A minibinder against a lipocalin-like protein from Aequorivita

The surface our binder covers is an open stretch of beta sheet, rich in threonine and other small residues and bordered by loops. It belongs to a lipocalin-like domain-containing protein from Aequorivita.

Here is the target: MKKLMSILFIAVFFASCSSDDDNDAVESSIVGAWTLKEANVENPMDINGDGTADPNFMNEVPCFVGTLSFTGDGIYAQTFSNLIVEEVNGEISVECDGTVASTGTYSLNGDQLTVTTTGPDPTTETRTIDLNGNTLKGSIQLGDFGNVELVYNRN

And here is the starting design, a helical minibinder of 92 residues: SDKMFLELLKEVIENDPDLSEEEKEKLKKKLEDAYDNSEDIKEVIVKLAKDYLKNADLTPKQRAFYASLPIFYYAERGEIEKANEEIQKLVQ

Structure prediction before any mutation:
């Protein structure tokens, strides 16, 4: 019988296009804590009204922040801002309302990251990542913004 | 209602294959005592999860599961600093 707990849905990375493999001499470990620095959208919009549709979503919505952590024994944890998206008279507004948290287990085989979420409805998903020293990149789909490249820096 | 929530949690505990019968009875009693004393059941679960994490020899999957309880609890309440503190404990 399944264990049932009332837990938030967990954010899941989608697989992106194949990464350009520039495997430098520095070997990198995913283990550690990471902070989201860029969220580069395919379809930019001028959300903050400064006259520029900035490709980096975090410049349009400064309250959008995120963290990602991996342990040596196969645990991951992440947080990110919960976004409220509203369209009024053809204008898009985005506000942050709270934080979404996610935990689970992971494995990494080359550039293939597999994450299994914890909770009452666990999911398992495999993503291609680009891990290069102190930079970790992955992609998600985010509605009308299209494909979003997430760029994390090691803390 | 809180009573219905309590009974659901006790059923989840009873059907958990990773708990011994002694552990099941201990957890159910703590939840019943919290209910009888008008304590916040979610906060009692969070305290139990934290104590279990500290004292048990857990697999990574178990550690991720039990840590999710305080992390989700604090995140739902908007207590972001506390949620992050629990994440740091998990990932250290």
């Amino acid at each position: 019988m399944k264990k049932l707990m009332s837990i938030l849905f967990i954010a899941v990375f989608f697989a992106s296009c194949s990464s350009d493999d520039d495997n430098d001499a520095v070997e990198s470990s995913i283990v550690g804590a990471w902070t989201l620095k860029e969220a580069n959208v395919e379809n930019p919009m001028d959300i903050n009204g400064d006259g520029t549709a900035d490709p980096n979503f975090m410049n349009e919505v400064p309250c959008f922040v995120g963290t990602l952590s991996f342990t040596g024994d196969g645990i991951y944890a992440q947080t990110f801002s919960n976004l409220i998206v509203e369209e009024v008279n053809g204008e898009i507004s985005v506000e942050c309302d709270g934080t979404v948290a996610s935990t689970g287990t992971y494995s990494l085989n080359g550039d293939q990251l597999t994450v299994t979420t914890t909770g009452p409805d666990p999911t398992t998903e495999t993503r291609t990542i680009d891990l290069n020293g102190n930079t970790l990149k992955g992609s998600i789909q985010l509605g009308d913004f299209g494909n979003v490249e997430l760029v994390y820096n090691r803390n | 209602s809180d009573k219905m929530f309590l009974e659901l949690l006790k059923e989840v505990i009873e059907n958990d294959p990773d708990l011994s019968e002694e552990e099941k009875e201990k957890l159910k009693k703590k939840l019943e005592d919290a209910y009888d004393n008008s304590e916040d059941i979610k906060e009692v679960i969070v305290k139990l999860a934290k104590d279990y994490l500290k004292n048990a020899d857990l697999t990574p999957k178990q550690r991720a599961f039990y840590a999710s309880l305080p992390i989700f609890y604090y995140a739902e309440r908007g207590e972001i600093e506390k949620a992050n503190e629990e994440i740091q404990k998990l990932v250290q």

All the structures and binding effects here are computed predictions, not experimental findings. Each step makes substitutions in the template, meaning the best design so far, and is compared with it.

1. We begin with isoleucine 80 to leucine, in the binder's fifth helix, where Ile80 rests on the target's Thr99. With this substitution, predicted binding is essentially unchanged, and the template stays. Leucine keeps the contact, while the pose shifts to bring binder Leu8 against target Pro120 and binder Phe65 against target Thr118. Either branched hydrocarbon seems able to cover Thr99.

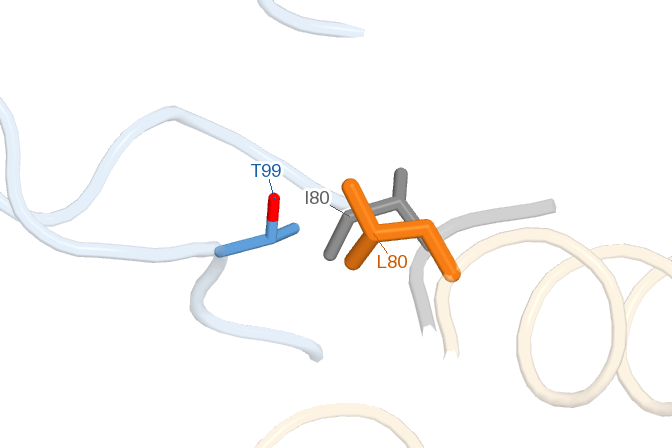
Isoleucine 80 to leucine beside Thr99, with the old side chain gray, the new one orange and the target's residues blue. Throughout, dashed lines are the polar contacts of just the one model drawn; only those that persist from model to model count as bonds in the text.

2. Next is alanine 64 to glutamine, in helix 4. Ala64 sits against the target's Ile75 and Gly104, with a backbone hydrogen bond to Thr103. The predicted verdict is a poorer binder, and we discard it. The model finds no convincing placement for the variant. Probably a helix lying this close to the sheet has no room for a long polar side chain.

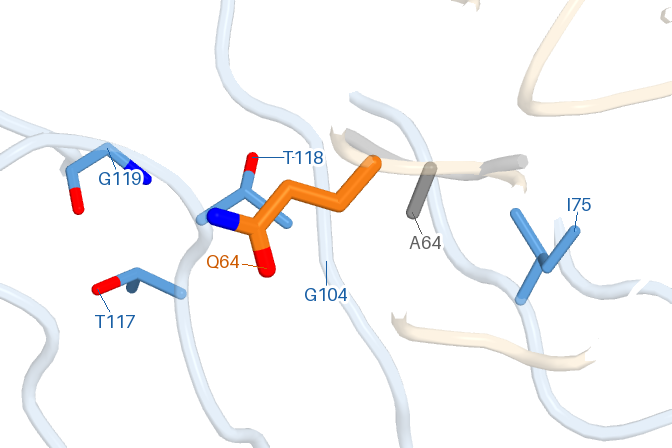
Alanine 64 to glutamine, laid onto the earlier pose, near target Ile75, Gly104 and Thr118.

3. Now consider arginine 63 to tyrosine. Arg63, also in helix 4, forms a salt bridge with the target's Asp73 and leans on Ile75. This variant is predicted to bind far less tightly than the template, and is dropped. No reliable pose emerges. A ring could in principle cover Ile75, but it offers Asp73 no positive charge.

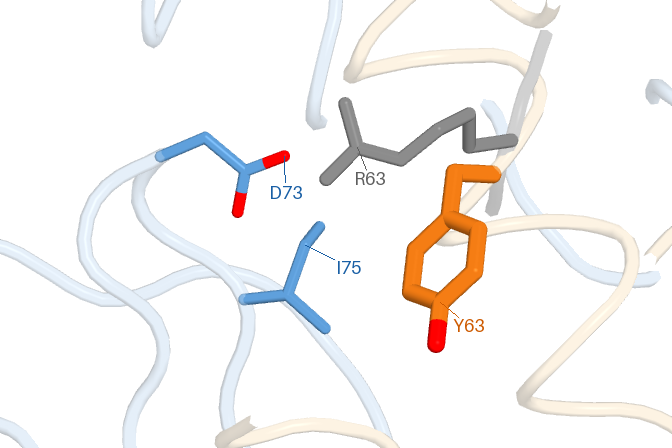
Arginine 63 to tyrosine, with target Asp73 and Ile75.

4. At the same contact with Asp73 and Ile75, we try arginine 63 to valine. This is expected to lower affinity, so arginine stays. Again the docking is uncertain. With both a large and a small neutral residue faring worse, the lost salt bridge is the likely common cause.

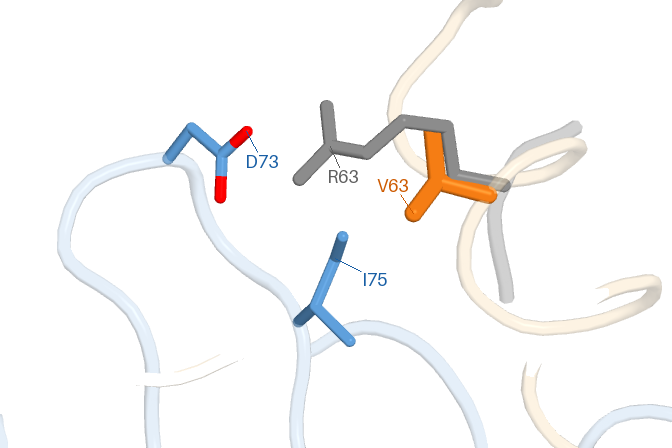
Arginine 63 to valine, with target Asp73 and Ile75.

5. This step combines phenylalanine 65 to isoleucine, glutamate 76 to aspartate and isoleucine 80 to leucine. Phe65 and Glu76, in helix 4, only graze the target's Thr118 and Leu8 respectively, while Ile80 lies on Thr99. When all three go in, modelled binding weakens, and none is kept. There is no dependable pose to inspect. Leu80 was tolerated alone, so suspicion falls on the other two, or on the combination.

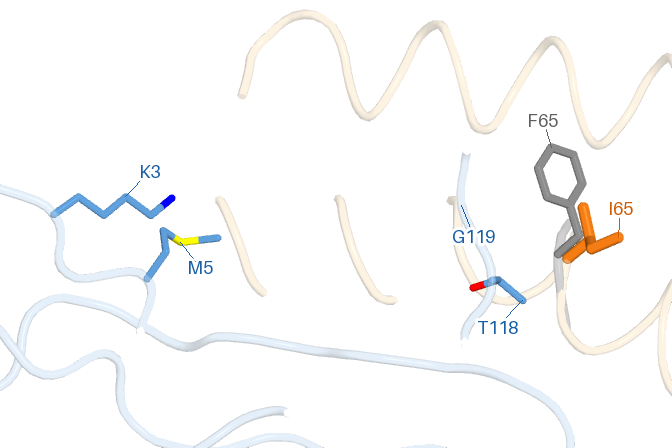
Phenylalanine 65 to isoleucine, near target Thr118 and Gly119.

6. We turn to serine 68 to glycine, in helix 4, where the serine brushes the target's Thr103 and Thr118. The computed verdict is an improved binder, which becomes the template. Gly68 only skims Thr103, but the pose shifts and binder Phe65 settles on Thr118. Glycine usually costs a helix stability, yet here removing a side chain may let the surfaces fit more closely.

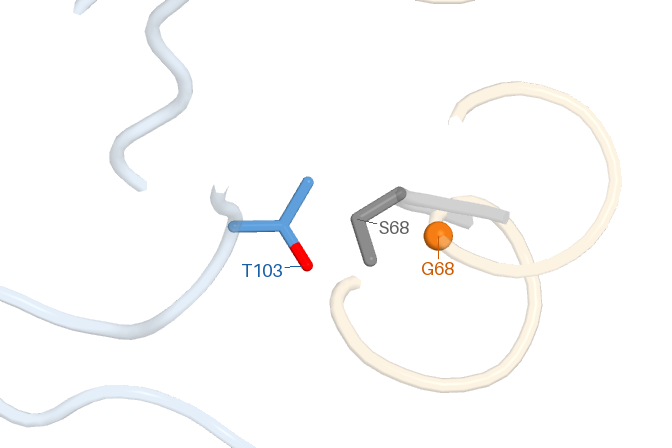
Serine 68 to glycine near target Thr103, with the old binder laid onto the new pose.

7. Helix 4 now takes proline 60 to aspartate, arginine 63 to lysine and tyrosine 66 to aspartate. Pro60 and Arg63 both touch the target's Ile75, Arg63 pairs with Asp73, and Tyr66 has no lasting contact. Together, these are predicted to bind far less tightly, and we leave them behind. The model cannot settle on a pose. New negative charge near Asp73 or lysine's shorter reach could be responsible, but we cannot separate the effects.

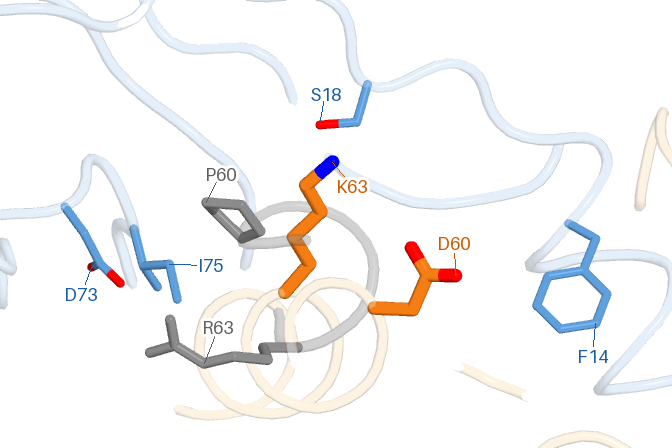
Proline 60 to aspartate and arginine 63 to lysine, laid onto the earlier pose, with target Asp73 and Ile75.

8. Next comes phenylalanine 65 to tyrosine. In the template, this ring lies on the target's Thr118 and Gly119. The substitution is expected to leave affinity about the same, and is not adopted. In a shifted pose, tyrosine keeps Thr118 but gives up Gly119. The added hydroxyl apparently brings no net benefit.

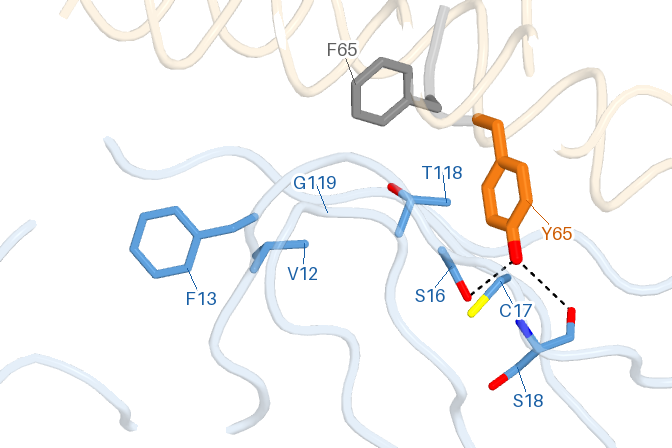
Phenylalanine 65 to tyrosine, with target Thr118 and Gly119.

9. In helix 5 we make isoleucine 87 to valine, at a residue resting on the target's Ala77. With valine in the template, predicted binding improves, and we carry it forward. The pose shifts, and Val87 meets target Thr67, Leu68, Ser69, Ala77 and Gln78, with a backbone hydrogen bond to Ser69. Binder Phe72 gains Thr103, Val91 gains Gly32, and Asn84 hydrogen-bonds to Thr79. In exchange, binder Pro60 and Leu90 leave Ile75, and Ala64 loses its hydrogen bond. Being one carbon smaller probably lets the helix sit deeper against the sheet.

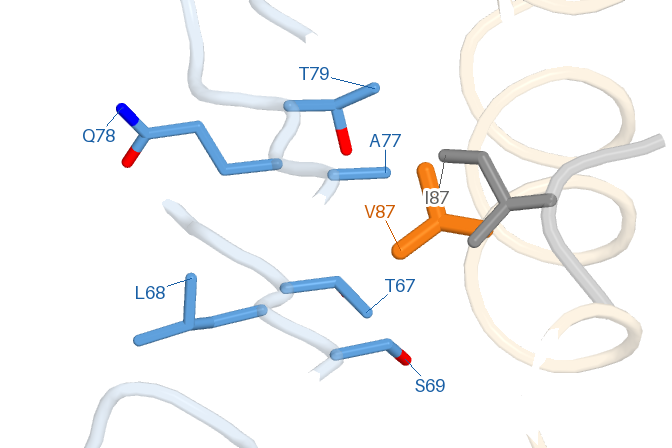
Isoleucine 87 to valine among target Thr67, Leu68, Ser69, Ala77, Gln78 and Thr79.

10. Back in helix 4 is phenylalanine 72 to aspartate. The ring covers the target's Ala101 and Thr103. The model's verdict is an impaired binder, so the template stands. Aspartate hardly reaches Ala101 and loses Thr103, suggesting that a short polar group cannot replace this broad nonpolar surface.

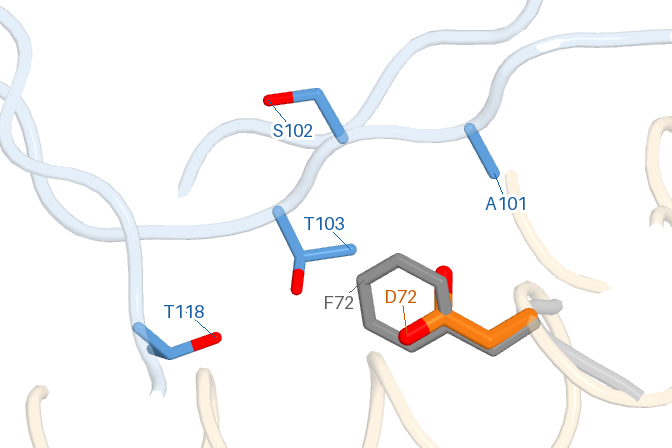
Phenylalanine 72 to aspartate, with target Ala101 and Thr103.

11. One helical turn along, we try alanine 75 to glutamine, where the binder's methyl group touches target Thr99. On its own, this variant is predicted to bind less tightly, and is set aside. Gln75 lies against target Ala101 and hydrogen-bonds to its backbone, but binder Phe72 loses both Ala101 and Thr103. The new bond seemingly does not repay the packing it displaces.

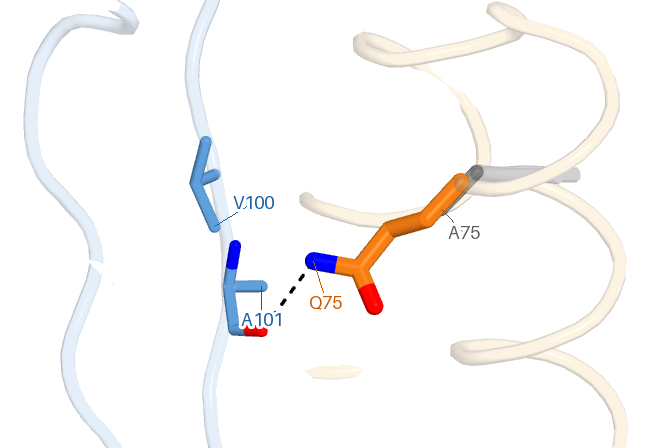
Alanine 75 to glutamine near target Val100 and Ala101, with the old binder laid onto the new pose.

12. We return to the ring over target Ala101 and Thr103 with phenylalanine 72 to glutamine. This is expected to reduce affinity, and phenylalanine remains. Glutamine just brushes Ala101. Binder Val87 loses Thr67 and Leu68, although Val91 picks up Ser69. Since glutamine is neutral, aspartate's charge is unlikely to be the whole explanation in step 10.

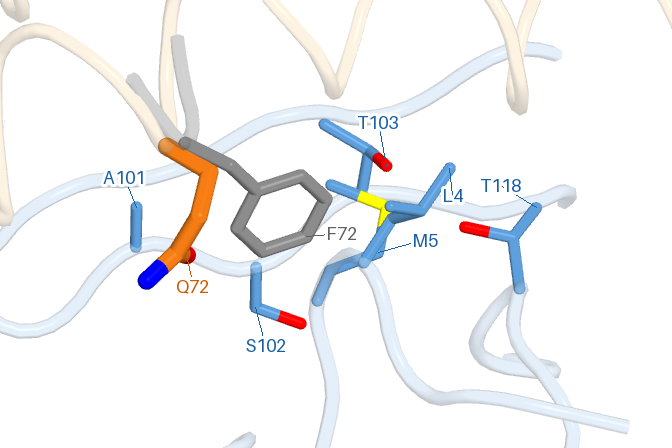
Phenylalanine 72 to glutamine, with target Ala101 and Thr103.

13. Now we combine valine 12 to tyrosine, aspartate 16 to serine and serine 38 to glycine. Val12, in helix 1, touches the target's Pro120, while the other two sit in loops without steady target contacts. When they are introduced together, predicted binding improves greatly, giving us a new template. Tyr12 spans target Gly119 and Pro120, Ser16 meets Gly119, and Gly38 stays clear of the target. Binder Pro17 gains Pro122, while Phe72 eases off Ala101 and Thr103. Aromatic rings pack well on proline, and one less negative charge may suit this acidic target, but no single substitution can take the credit.

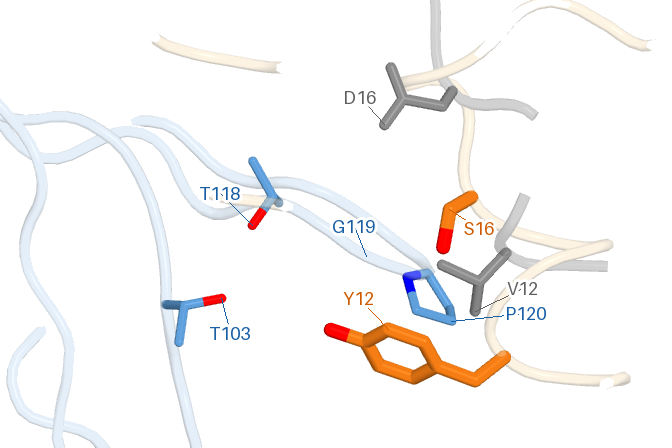
Valine 12 to tyrosine and aspartate 16 to serine, with target Thr118, Gly119 and Pro120.

14. We revisit phenylalanine 72 to aspartate, now that the ring only grazes target Ala101. The computed verdict is a weaker binder, and we keep the ring. Aspartate grazes Ala101 too, and binder Arg63 gains Ile75, so the contacts do not explain the loss. Perhaps phenylalanine also supports the binder's own fold.

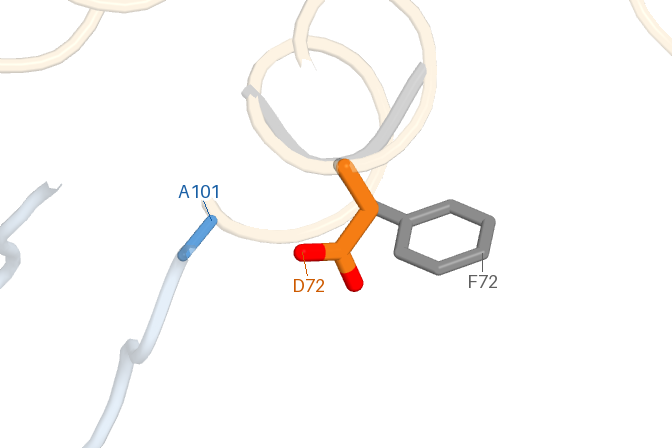
Phenylalanine 72 to aspartate beside target Ala101.

15. Near the end of helix 5 is valine 91 to methionine. Val91 nestles against the target's Gly32, Ala33 and Thr71. This variant is predicted to bind much less tightly than the template, and is dropped. Methionine touches Gly32, Ser69, Phe70 and Thr71, binder Arg63 gains Ile75, and Ala64 recovers its hydrogen bond to Thr103. But binder Val87 loses Thr67, Leu68 and its bond to Ser69. The longer side chain probably levers the helix out of its seat.

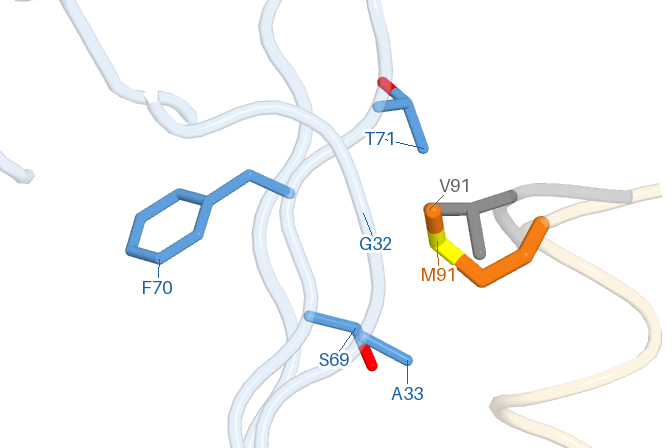
Valine 91 to methionine, with target Gly32, Ala33, Ser69, Phe70 and Thr71.

16. In helix 1 we make glutamate 14 to glutamine, at a position with no persistent target contact. This is expected to leave affinity intact, and the template stays. Glutamine finds no partner either, so the charge here seems to matter little.

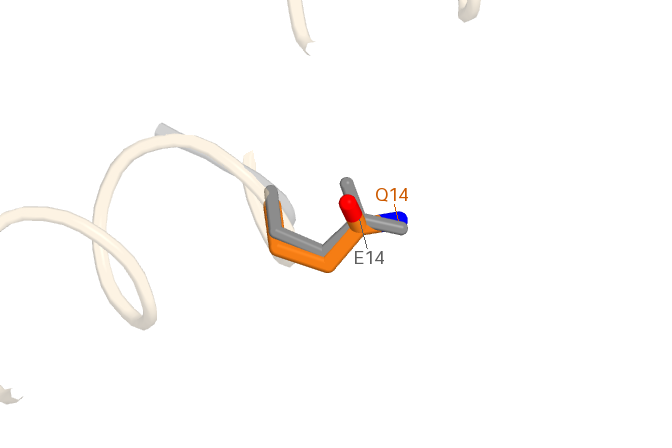
Glutamate 14 to glutamine, with no target residue close enough to draw.

17. We move to asparagine 84 to threonine, in helix 5. Asn84 lies on the target's Thr67 and hydrogen-bonds to Thr79. With threonine in place, modelled binding is essentially unchanged, and we retain asparagine. Both contacts survive, presumably because the hydroxyl can stand in for the amide.

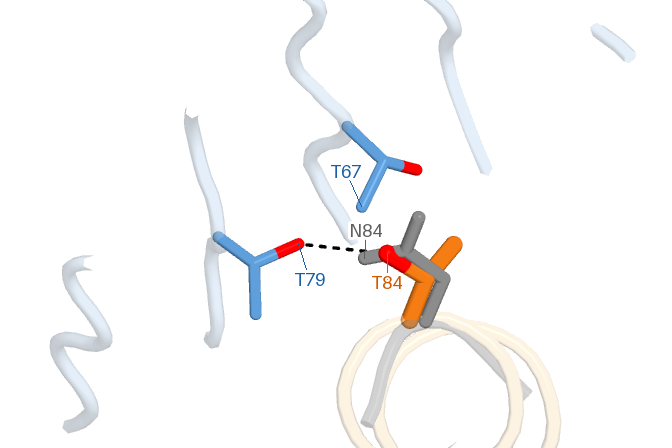
Asparagine 84 to threonine, with target Thr67 and Thr79.

The best design overall is the template from step 13, with Tyr12, Ser16, Gly38, Gly68 and Val87. It is predicted to bind far better than the start, and its interface is modelled with confidence.

Here is its sequence: SDKMFLELLKEYIENSPDLSEEEKEKLKKKLEDAYDNGEDIKEVIVKLAKDYLKNADLTPKQRAFYAGLPIFYYAERGEIEKANEEVQKLVQ

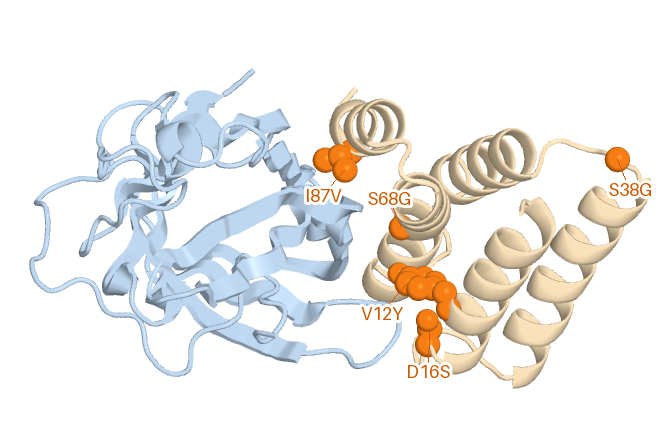
The final complex, with the target pale blue, the binder pale orange and the side chains that differ from the start as orange spheres.

So what does this target want? Over the sheet, the predictions favor compact binder residues: alanine at 64 against target Ile75 and Gly104, glycine at 68, alanine at 75 against Thr99, and valines at 87 and 91 against the strands around Ser69 and Gly32. They favor binder Arg63 opposite target Asp73, and phenylalanine at 72 even when its contact is light. Binder position 80 accepts isoleucine or leucine, 65 phenylalanine or tyrosine, and 84 asparagine or threonine to hydrogen-bond with target Thr79.

At the target loop from Thr118 to Pro122, they favor Tyr12 and Ser16, tested only together and with Gly38, alongside binder Asn15, Pro17 and Asp18, the last hydrogen-bonding to the backbone of Gly119. They argue against neutral replacements at binder position 63, polar ones at 72, and long side chains at 64, 75 or 91, even where these make new contacts.